Student: The target is the PilZ domain of the cyclic di-GMP binding protein VCA0042, from Vibrio cholerae serotype O1.

Target sequence: QLRKEPRFELNLAGKVLFDEHRGDCELRDLSRSGCRFITPPLGKTYQVGDLVALEIFSDLRGTKTFPPLTGKICNLQRSLHHARYGLEFNEEGRNNAKNL

Starting antibody Fv, numbered sequentially along each chain: VH: QVQLQESGPGLVKPSQTLSLTCSFSGFSLTDDDDAVGWIRQPSGKGLEWLAHIGSEDKTYYNPSLKSRLTISKDTSKNQVSLKITSVTAADTAVYFCARIYRIIRRFASWGQGTLVTVSS VL: DIQMTQSTSSLSASVGDRVTITCRASQSIDNFLNWYQQKPGKAVKLLIYWASFLESGVPSRFSGSGSGTDYTLTISSLQQEDFATYFCQQSLKRSLTFGQGTKLEIK

Structure prediction before any mutation:
């Protein structure tokens, strides 16, 4: 039987980087292959297939970051209070995810 | 083992078109995060980005030069080519090609460069 | 276009020195800042990306810092092989631009 990789729930502030845009996000869970994050509902909307990086802060002041989590948006769900995205890591993103 | 190698004419006469080819190995231009591009450096001067092209055929050009530049690729041969029209002495430079990551844009691996001299 | 300025065109230093090279952007670039090393006859090397992240295989004596418009590259204990020209480059905008370079020379 193949085991699903574990997902770790967390709640870390950061920025999502897409092209020339840098917007607020919050990382909500993480696995070896991907993560989920949320953004404000009225801000920039990302689409499935968009290539993004997540700059996740490693301190409370937001002055230090973990290595960037890079990948492709693979799903999206909106609510009245936030937009929720799944991110599938590329090789760099998978390697960097180990540092969180 | 990423390697990039530039090939160019060495000498080009003013007003002609300069053609450059980048041959690379150790990666293929099939990953969405990958691109290949060109940077030049006149003797004793700084670096100037010219253009790059990614796996999805979207092209990006230095706006100060874009009317003179054409970048193209041949994915099956792992080659990217650049043409610069109407060259002058100001186009004399070492021309580099480089692997570019597109998400956090950076020139990750560079070729050794090839000198192109524009002279009568 | 975002203009990148390295106000010092050359620096003299000795092996073992701590060296700081600065770079200023014409507008805030939100840590979209890379550093490169160039030696004559050699391929240019990426050292630092995203202001402070060390590229794989780059010695830990190199570090990057800064925010907004002002960024620095620091070499904590200069080695013989570190004498080279160093360029900063912004990657916030698609129209990528480099600083003019800072040549680090032996005193």
């Amino acid at each position: 039987q193949l085991r699903k990789e574990p997902r770790f729930e967390l709640n870390l502030a950061g920025k999502v980087l897409f092209d020339e845009h840098r917007g607020d996000c919050e990382l909500r869970d993480l696995s070896r292959s991907g993560c989920r994050f949320i953004t404000p509902p009225l801000g920039k909307t990302y689409q499935v297939g968009d290539l993004v990086a997540l700059e996740i802060f490693s301190d409370l002041r937001g002055t230090k970051t973990f290595p960037p989590l890079t990948g492709k948006i693979c799903n999206l769900q909106r609510s009245l209070h936030h937009a929720r995205y799944g991110l599938e890591f590329n090789e760099e993103g998978r390697n960097n995810a180990k540092n969180l | 083992q990423v390697q990039l190698q530039e090939s160019g004419p060495g000498l080009v006469k003013p007003s002609q078109t300069l053609s450059l080819t980048c041959s690379f190995s150790g990666f293929s231009l099939t990953d969405d995060d990958d691109a290949v591009g060109w940077i030049r450096q006149p003797s004793g001067k700084g670096l100037e980005w010219l253009a790059h092209i990614g796996s999805e055929d979207k092209t990006y050009y230095n706006p100060s030069l874009k009317s003179r530049l054409t970048i193209s690729k041949d994915t099956s041969k792992n080659q990217v080519s650049l043409k610069i029209t109407s060259v002058t002495a100001a186009d004399t430079a070492v021309y580099f090609c480089a692997r570019i990551y597109r998400i956090i844009r950076r020139f990750a691996s560079w070729g050794q460069g090839t000198l192109v001299t524009v002279s009568s | 276009d975002i203009q990148m300025t390295q106000s010092t065109s050359s620096l003299s230093a000795s092996v073992g020195d701590r060296v700081t090279i600065t770079c200023r952007a014409s507008q805030s670039i939100d840590n979209f800042l890379n550093w490169y090393q160039q030696k004559p006859g050699k391929a240019v090397k990426l050292l630092i990306y995203w202001a402070s992240f060390l590229e794989s295989g780059v010695p830990s004596r190199f570090s990057g810092s800064g925010s907004g418009t002002d960024y620095t590259l620091t070499i904590s204990s200069l080695q013989q092989e570190d004498f080279a020209t160093y360029f900063c480059q912004q990657s916030l905008k698609r129209s990528l631009t480099f600083g003019q370079g800072t040549k680090l020379e032996i005193k």

Tutor: All structures and binding outcomes here are computed predictions, not laboratory measurements.

Student: Is binding predicted to improve with heavy-chain isoleucine 104 to phenylalanine and heavy-chain arginine 106 to lysine?

Tutor: No, it is predicted to be far worse. In CDR-H3, Ile104 originally rests against target Ala53, Pro68 and Thr70, while Arg106 forms a salt bridge with target Glu92. The variant cannot be placed reliably, so contacts cannot show which mutation is responsible. The starting design remains our template, the best design so far.

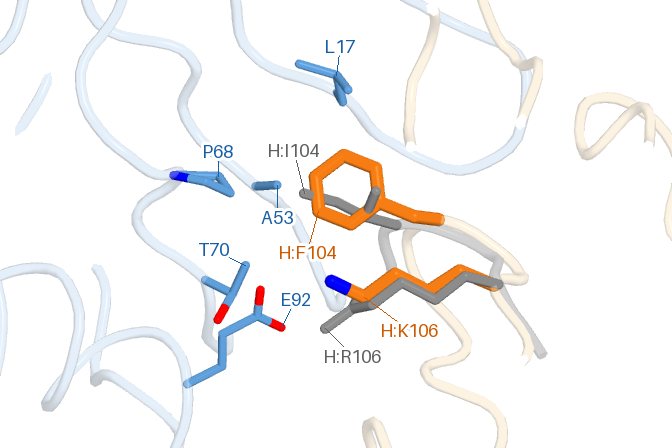
Heavy-chain isoleucine 104 to phenylalanine and arginine 106 to lysine, with old side chains gray, new ones orange, and target Leu17, Ala53, Pro68, Thr70 and Glu92 blue. Only one of the repeated predictions is pictured each time, with dashes for its possible hydrogen bonds; only those that persist from model to model count as bonds in the text.

Student: Where does light-chain arginine 94 to leucine land relative to the template?

Tutor: Below it in predicted binding, so the template stays. This CDR-L3 position keeps its backbone hydrogen bond to target Glu20, but uncharged leucine gives up the salt bridge to target Asp19. Heavy-chain Arg105 loses its own bridge to that aspartate, and light-chain Phe32 leaves target Leu17. Together these losses may explain the decline.

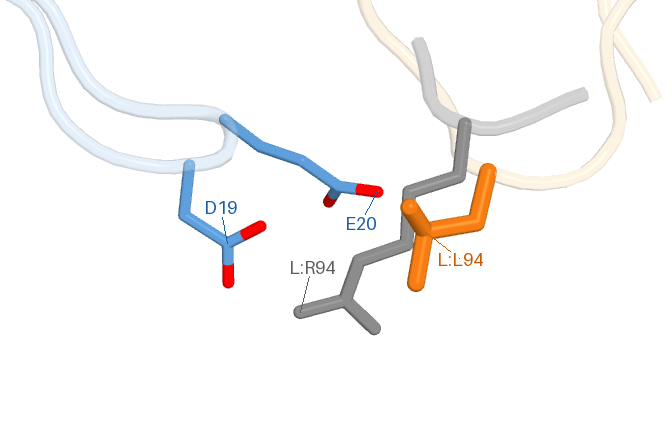
Light-chain arginine 94 to leucine, with target Asp19 and Glu20.

Student: Does light-chain tyrosine 49 to glutamine undermine what the template does well?

Tutor: No, it keeps pace in the predictions, though it is not adopted. This framework tyrosine only grazes target Pro68, Glu92 and Asn96, and glutamine grazes just Glu92, so there is probably little to lose.

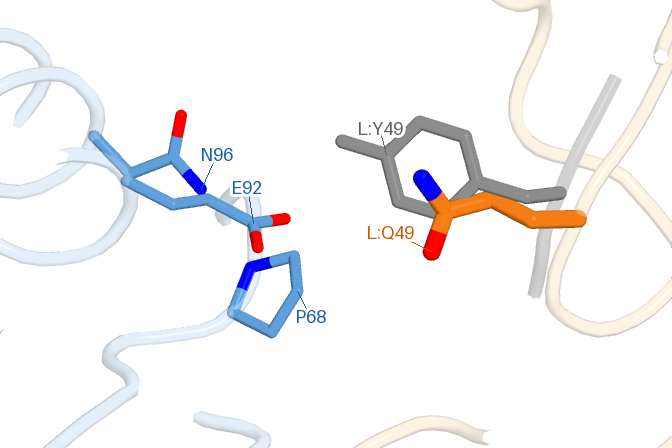
Light-chain tyrosine 49 to glutamine, with target Pro68, Glu92 and Asn96.

Student: What does light-chain arginine 94 to tyrosine do?

Tutor: It weakens predicted binding and is dropped. Like leucine, tyrosine preserves the backbone hydrogen bond to target Glu20 but loses the salt bridge to Asp19. New packing elsewhere apparently fails to make up for the missing charge pair.

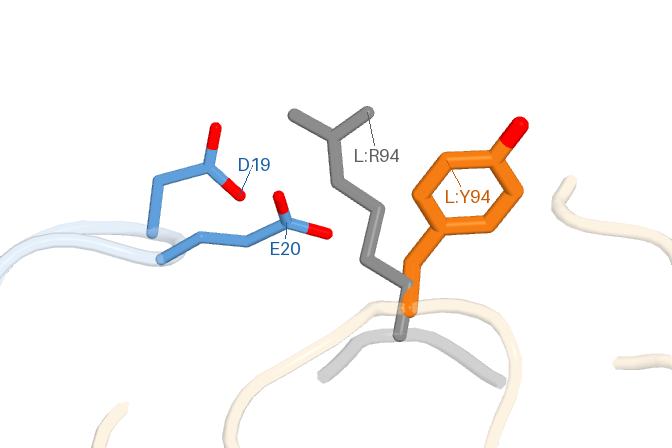
Light-chain arginine 94 to tyrosine, with target Asp19 and Glu20.

Student: Is heavy-chain isoleucine 103 to serine, with light-chain leucine 92 to tyrosine, favourable or unfavourable?

Tutor: Strongly unfavourable in the predictions, so neither is kept. Heavy-chain Ile103, in CDR-H3, lies across target strand residues Leu51, Val52, Ala53 and Thr70, whereas light-chain Leu92, in CDR-L3, only brushes target Glu20. Small, polar serine would plausibly cover that largely nonpolar patch poorly. But no dependable bound structure emerges, and neither mutation is tested alone.

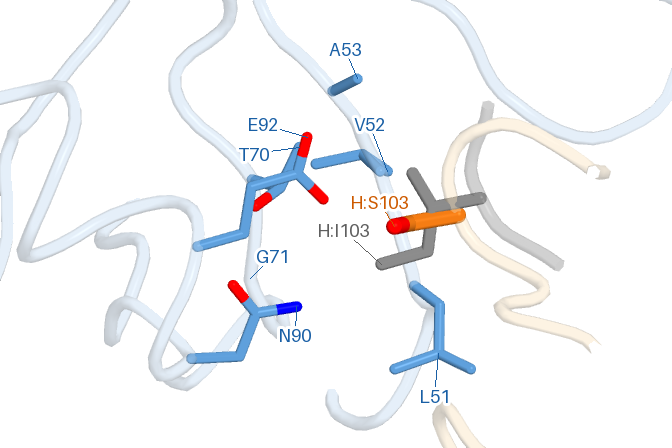
Heavy-chain isoleucine 103 to serine, with target Leu51, Val52, Ala53 and Thr70.

Student: Could heavy-chain isoleucine 104 to leucine cost the binder some grip?

Tutor: No, the modelled grip stays about as before, and the template is unchanged. Leucine still meets target Ala53 and Pro68, trading Thr70 for Leu17. A similarly sized aliphatic side chain seems to do the same job.

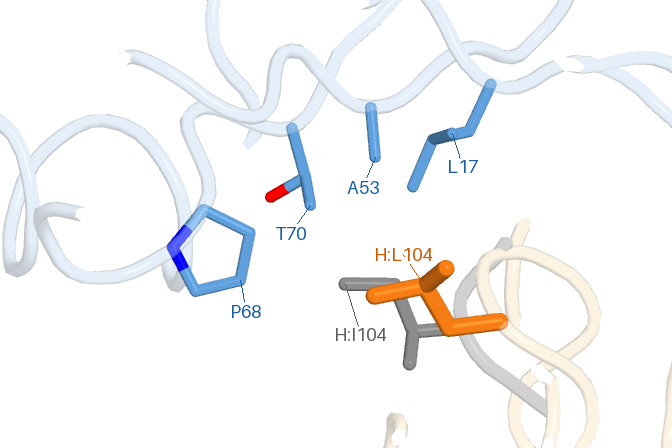
Heavy-chain isoleucine 104 to leucine, with target Leu17, Ala53, Pro68 and Thr70.

Student: Is binding predicted to improve with light-chain phenylalanine 32 to leucine and light-chain arginine 94 to leucine?

Tutor: Yes, predicted binding is better, and this variant becomes the template. In CDR-L1, Leu32 keeps phenylalanine's contact with target Leu17. Light-chain Leu94 loses the bridge to target Asp19, but now nestles against Glu20 while keeping the backbone hydrogen bond. Light-chain Trp50 also reaches target Ala53. Since Leu94 alone fares worse, Leu32 appears to make the difference, either independently or through the combination.

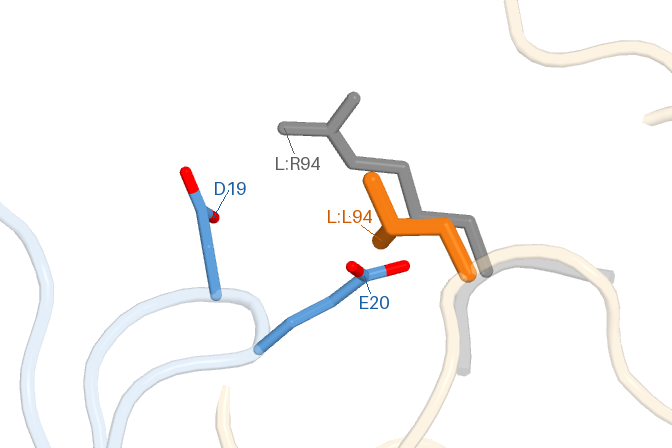
Light-chain arginine 94 to leucine, with target Asp19 and Glu20.

Student: Where does light-chain lysine 93 to arginine land relative to this template?

Tutor: On par in the predictions, so lysine stays. Either side chain at this CDR-L3 position lies against target Glu20. Both are long and positive, which may make them interchangeable here.

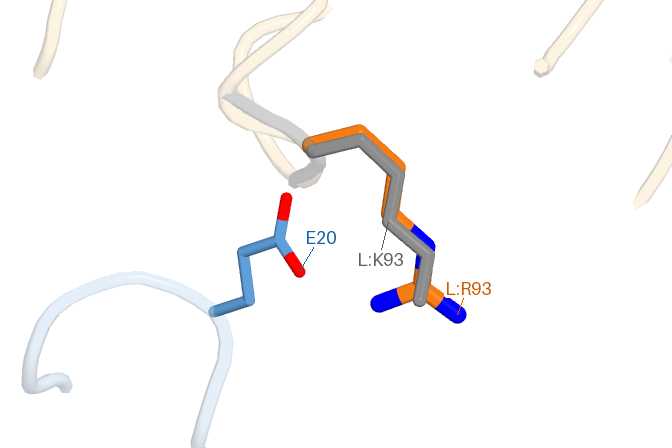
Light-chain lysine 93 to arginine, with target Glu20.

Student: Does light-chain phenylalanine 53 to isoleucine undermine the template?

Tutor: No, it is predicted to build on it, and is carried forward. In CDR-L2, phenylalanine spans target Thr65, Phe66, Pro67 and Pro68, while isoleucine touches only Pro68. Light-chain Tyr49 gains a hydrogen bond to target Glu92. The smaller side chain may let its neighbours settle better, despite covering less itself.

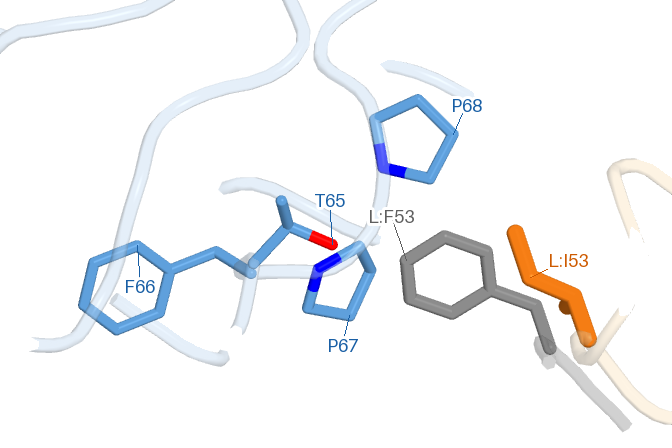
Light-chain phenylalanine 53 to isoleucine, with target Thr65, Phe66, Pro67 and Pro68.

Student: What do light-chain isoleucine 53 to phenylalanine and light-chain serine 91 to alanine do together?

Tutor: They weaken predicted binding, so both are dropped. The ring regains target Thr65 through Pro68, and light-chain Tyr49 loses its bond to target Glu92. Position 91, in CDR-L3, makes no lasting target contact either way. This fits the preference for isoleucine just seen, although alanine could contribute indirectly.

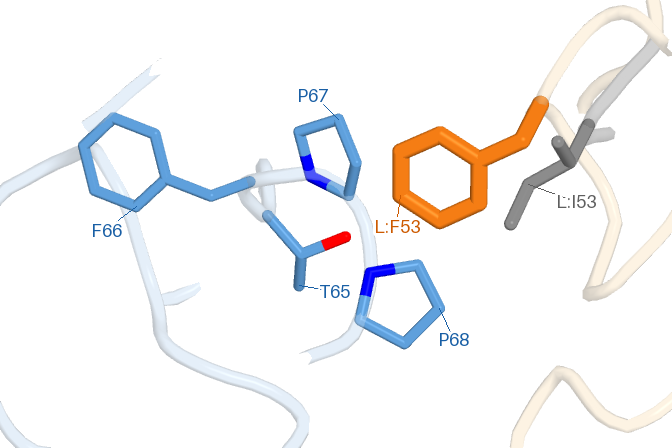
Light-chain isoleucine 53 to phenylalanine, with target Thr65, Phe66, Pro67 and Pro68.

Student: Is heavy-chain aspartate 33 to glutamate favourable or unfavourable?

Tutor: Unfavourable for predicted binding, so aspartate stays. This CDR-H1 residue sits near the like-charged target Glu92. The longer glutamate reaches target Leu51 and Asn90, hydrogen bonding to the latter. However, heavy-chain Ile103 loses target Val52, and heavy-chain Ile104 loses target Thr70. The disturbed CDR-H3 packing may outweigh the local gains.

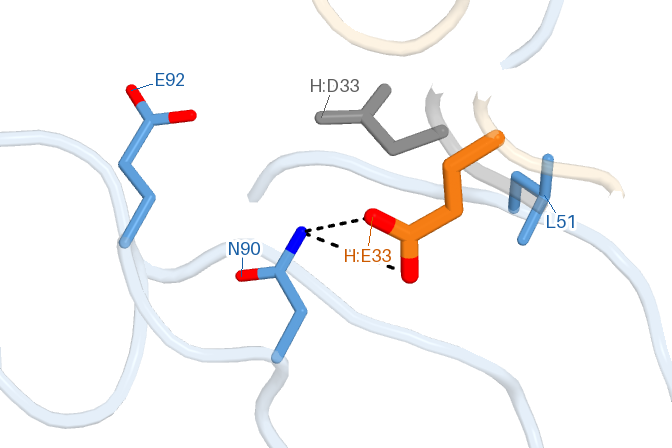
Heavy-chain aspartate 33 to glutamate, with target Leu51, Asn90 and Glu92.

Student: Could heavy-chain aspartate 34 to isoleucine cost some grip?

Tutor: No, the modelled grip tightens, giving a new template. Neither residue at this CDR-H1 position consistently touches the target. Light-chain Trp50 gains a hydrogen bond to target Glu55, while light-chain Tyr49 loses one to target Glu92. That exchange does not clearly explain the gain; altered loop shape or charge might.

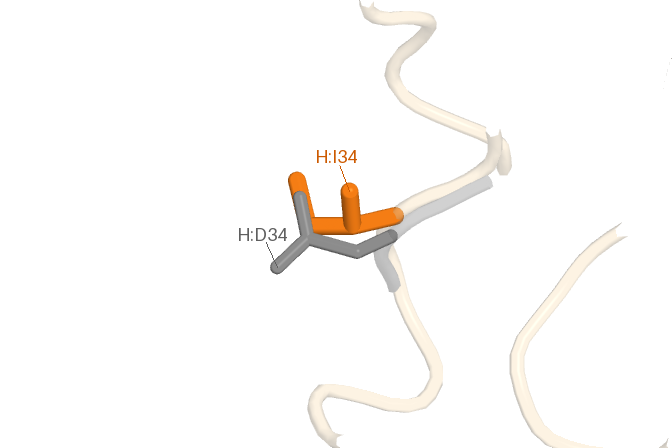
Heavy-chain aspartate 34 to isoleucine, with no target residue close enough to draw.

Student: Is binding predicted to improve with heavy-chain arginine 105 to histidine?

Tutor: No, it is predicted to be far worse, and arginine stays. From CDR-H3, it donates a hydrogen bond to the backbone of target Asp19. Histidine, shorter and mostly uncharged, makes no stable target contact. Heavy-chain Ile104 also leaves target Thr70, and light-chain Asp30 loses its salt bridge to target Arg22, suggesting that arginine's reach helps seat the wider interface.

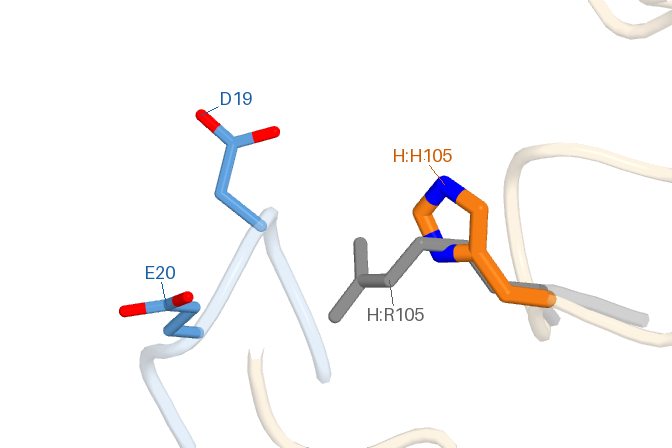
Heavy-chain arginine 105 to histidine, with target Asp19 and Glu20.

Student: Where does the variant with light-chain leucine 32 to glutamine and light-chain tryptophan 50 to arginine land?

Tutor: Far below the template in predicted binding, so it is dropped. In CDR-L2, Trp50 covers target Leu17, Ala53, Glu55 and Pro68 and hydrogen bonds to Glu55. Arginine forms a salt bridge with that glutamate but brings its positive charge near target Arg22. Glutamine only skims target Leu17, where leucine sits snugly. Lost nonpolar packing and charge repulsion are plausible causes, but the two mutations cannot be separated.

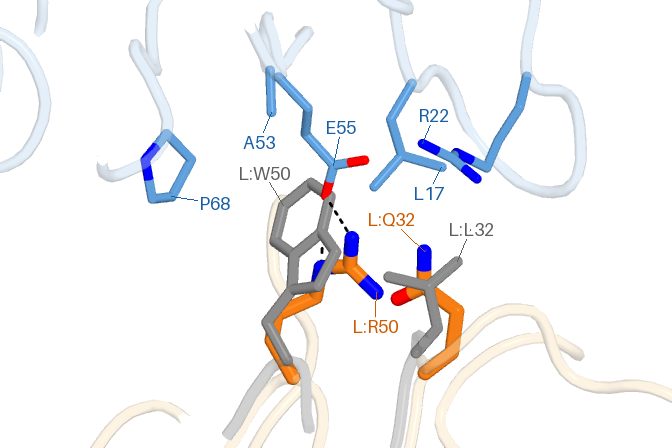
Light-chain tryptophan 50 to arginine and leucine 32 to glutamine, with target Leu17, Arg22, Ala53, Glu55 and Pro68.

Student: Which design is best overall?

Tutor: The one carrying heavy-chain Ile34 with light-chain Leu32, Ile53 and Leu94. Its predicted binding is far better than the starting design's, and its interface is modelled with confidence.

Final sequence: VH: QVQLQESGPGLVKPSQTLSLTCSFSGFSLTDDDIAVGWIRQPSGKGLEWLAHIGSEDKTYYNPSLKSRLTISKDTSKNQVSLKITSVTAADTAVYFCARIYRIIRRFASWGQGTLVTVSS VL: DIQMTQSTSSLSASVGDRVTITCRASQSIDNLLNWYQQKPGKAVKLLIYWASILESGVPSRFSGSGSGTDYTLTISSLQQEDFATYFCQQSLKLSLTFGQGTKLEIK

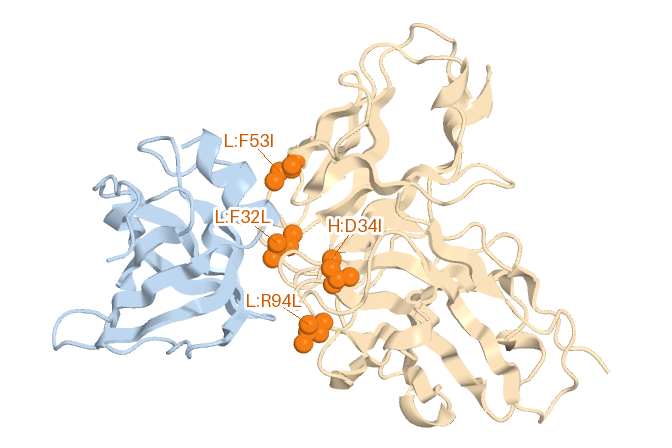
The whole final complex, with the target pale blue, the binder pale orange and side chains that differ from the start as orange spheres.

Student: What does this target want from a binder?

Tutor: The predictions favour nonpolar cover over target Leu17, Leu51, Val52, Ala53, Pro68 and Thr70. This comes from heavy-chain Ile103, isoleucine or leucine at heavy-chain 104, and light-chain Trp50, which also hydrogen bonds to target Glu55. Alongside them, aliphatic side chains fare better than phenylalanine at light-chain 53 and, when paired with light-chain Leu94, at light-chain 32. Away from direct contact, heavy-chain 34 does better as isoleucine than aspartate.

Around that patch, the favoured design keeps heavy-chain Arg105 reaching the backbone of target Asp19, and light-chain Lys93 and Leu94 against target Glu20. Heavy-chain Asp32, heavy-chain Arg106 and light-chain Asp30 pair with target Lys72, Glu92 and Arg22, respectively, though none is tested alone.

The predictions argue against histidine at heavy-chain 105, glutamate at heavy-chain 33, and leucine or tyrosine at light-chain 94 as a lone mutation. More tentatively, since the evidence comes from paired mutations, they discourage putting polar or charged side chains in place of the nonpolar cover.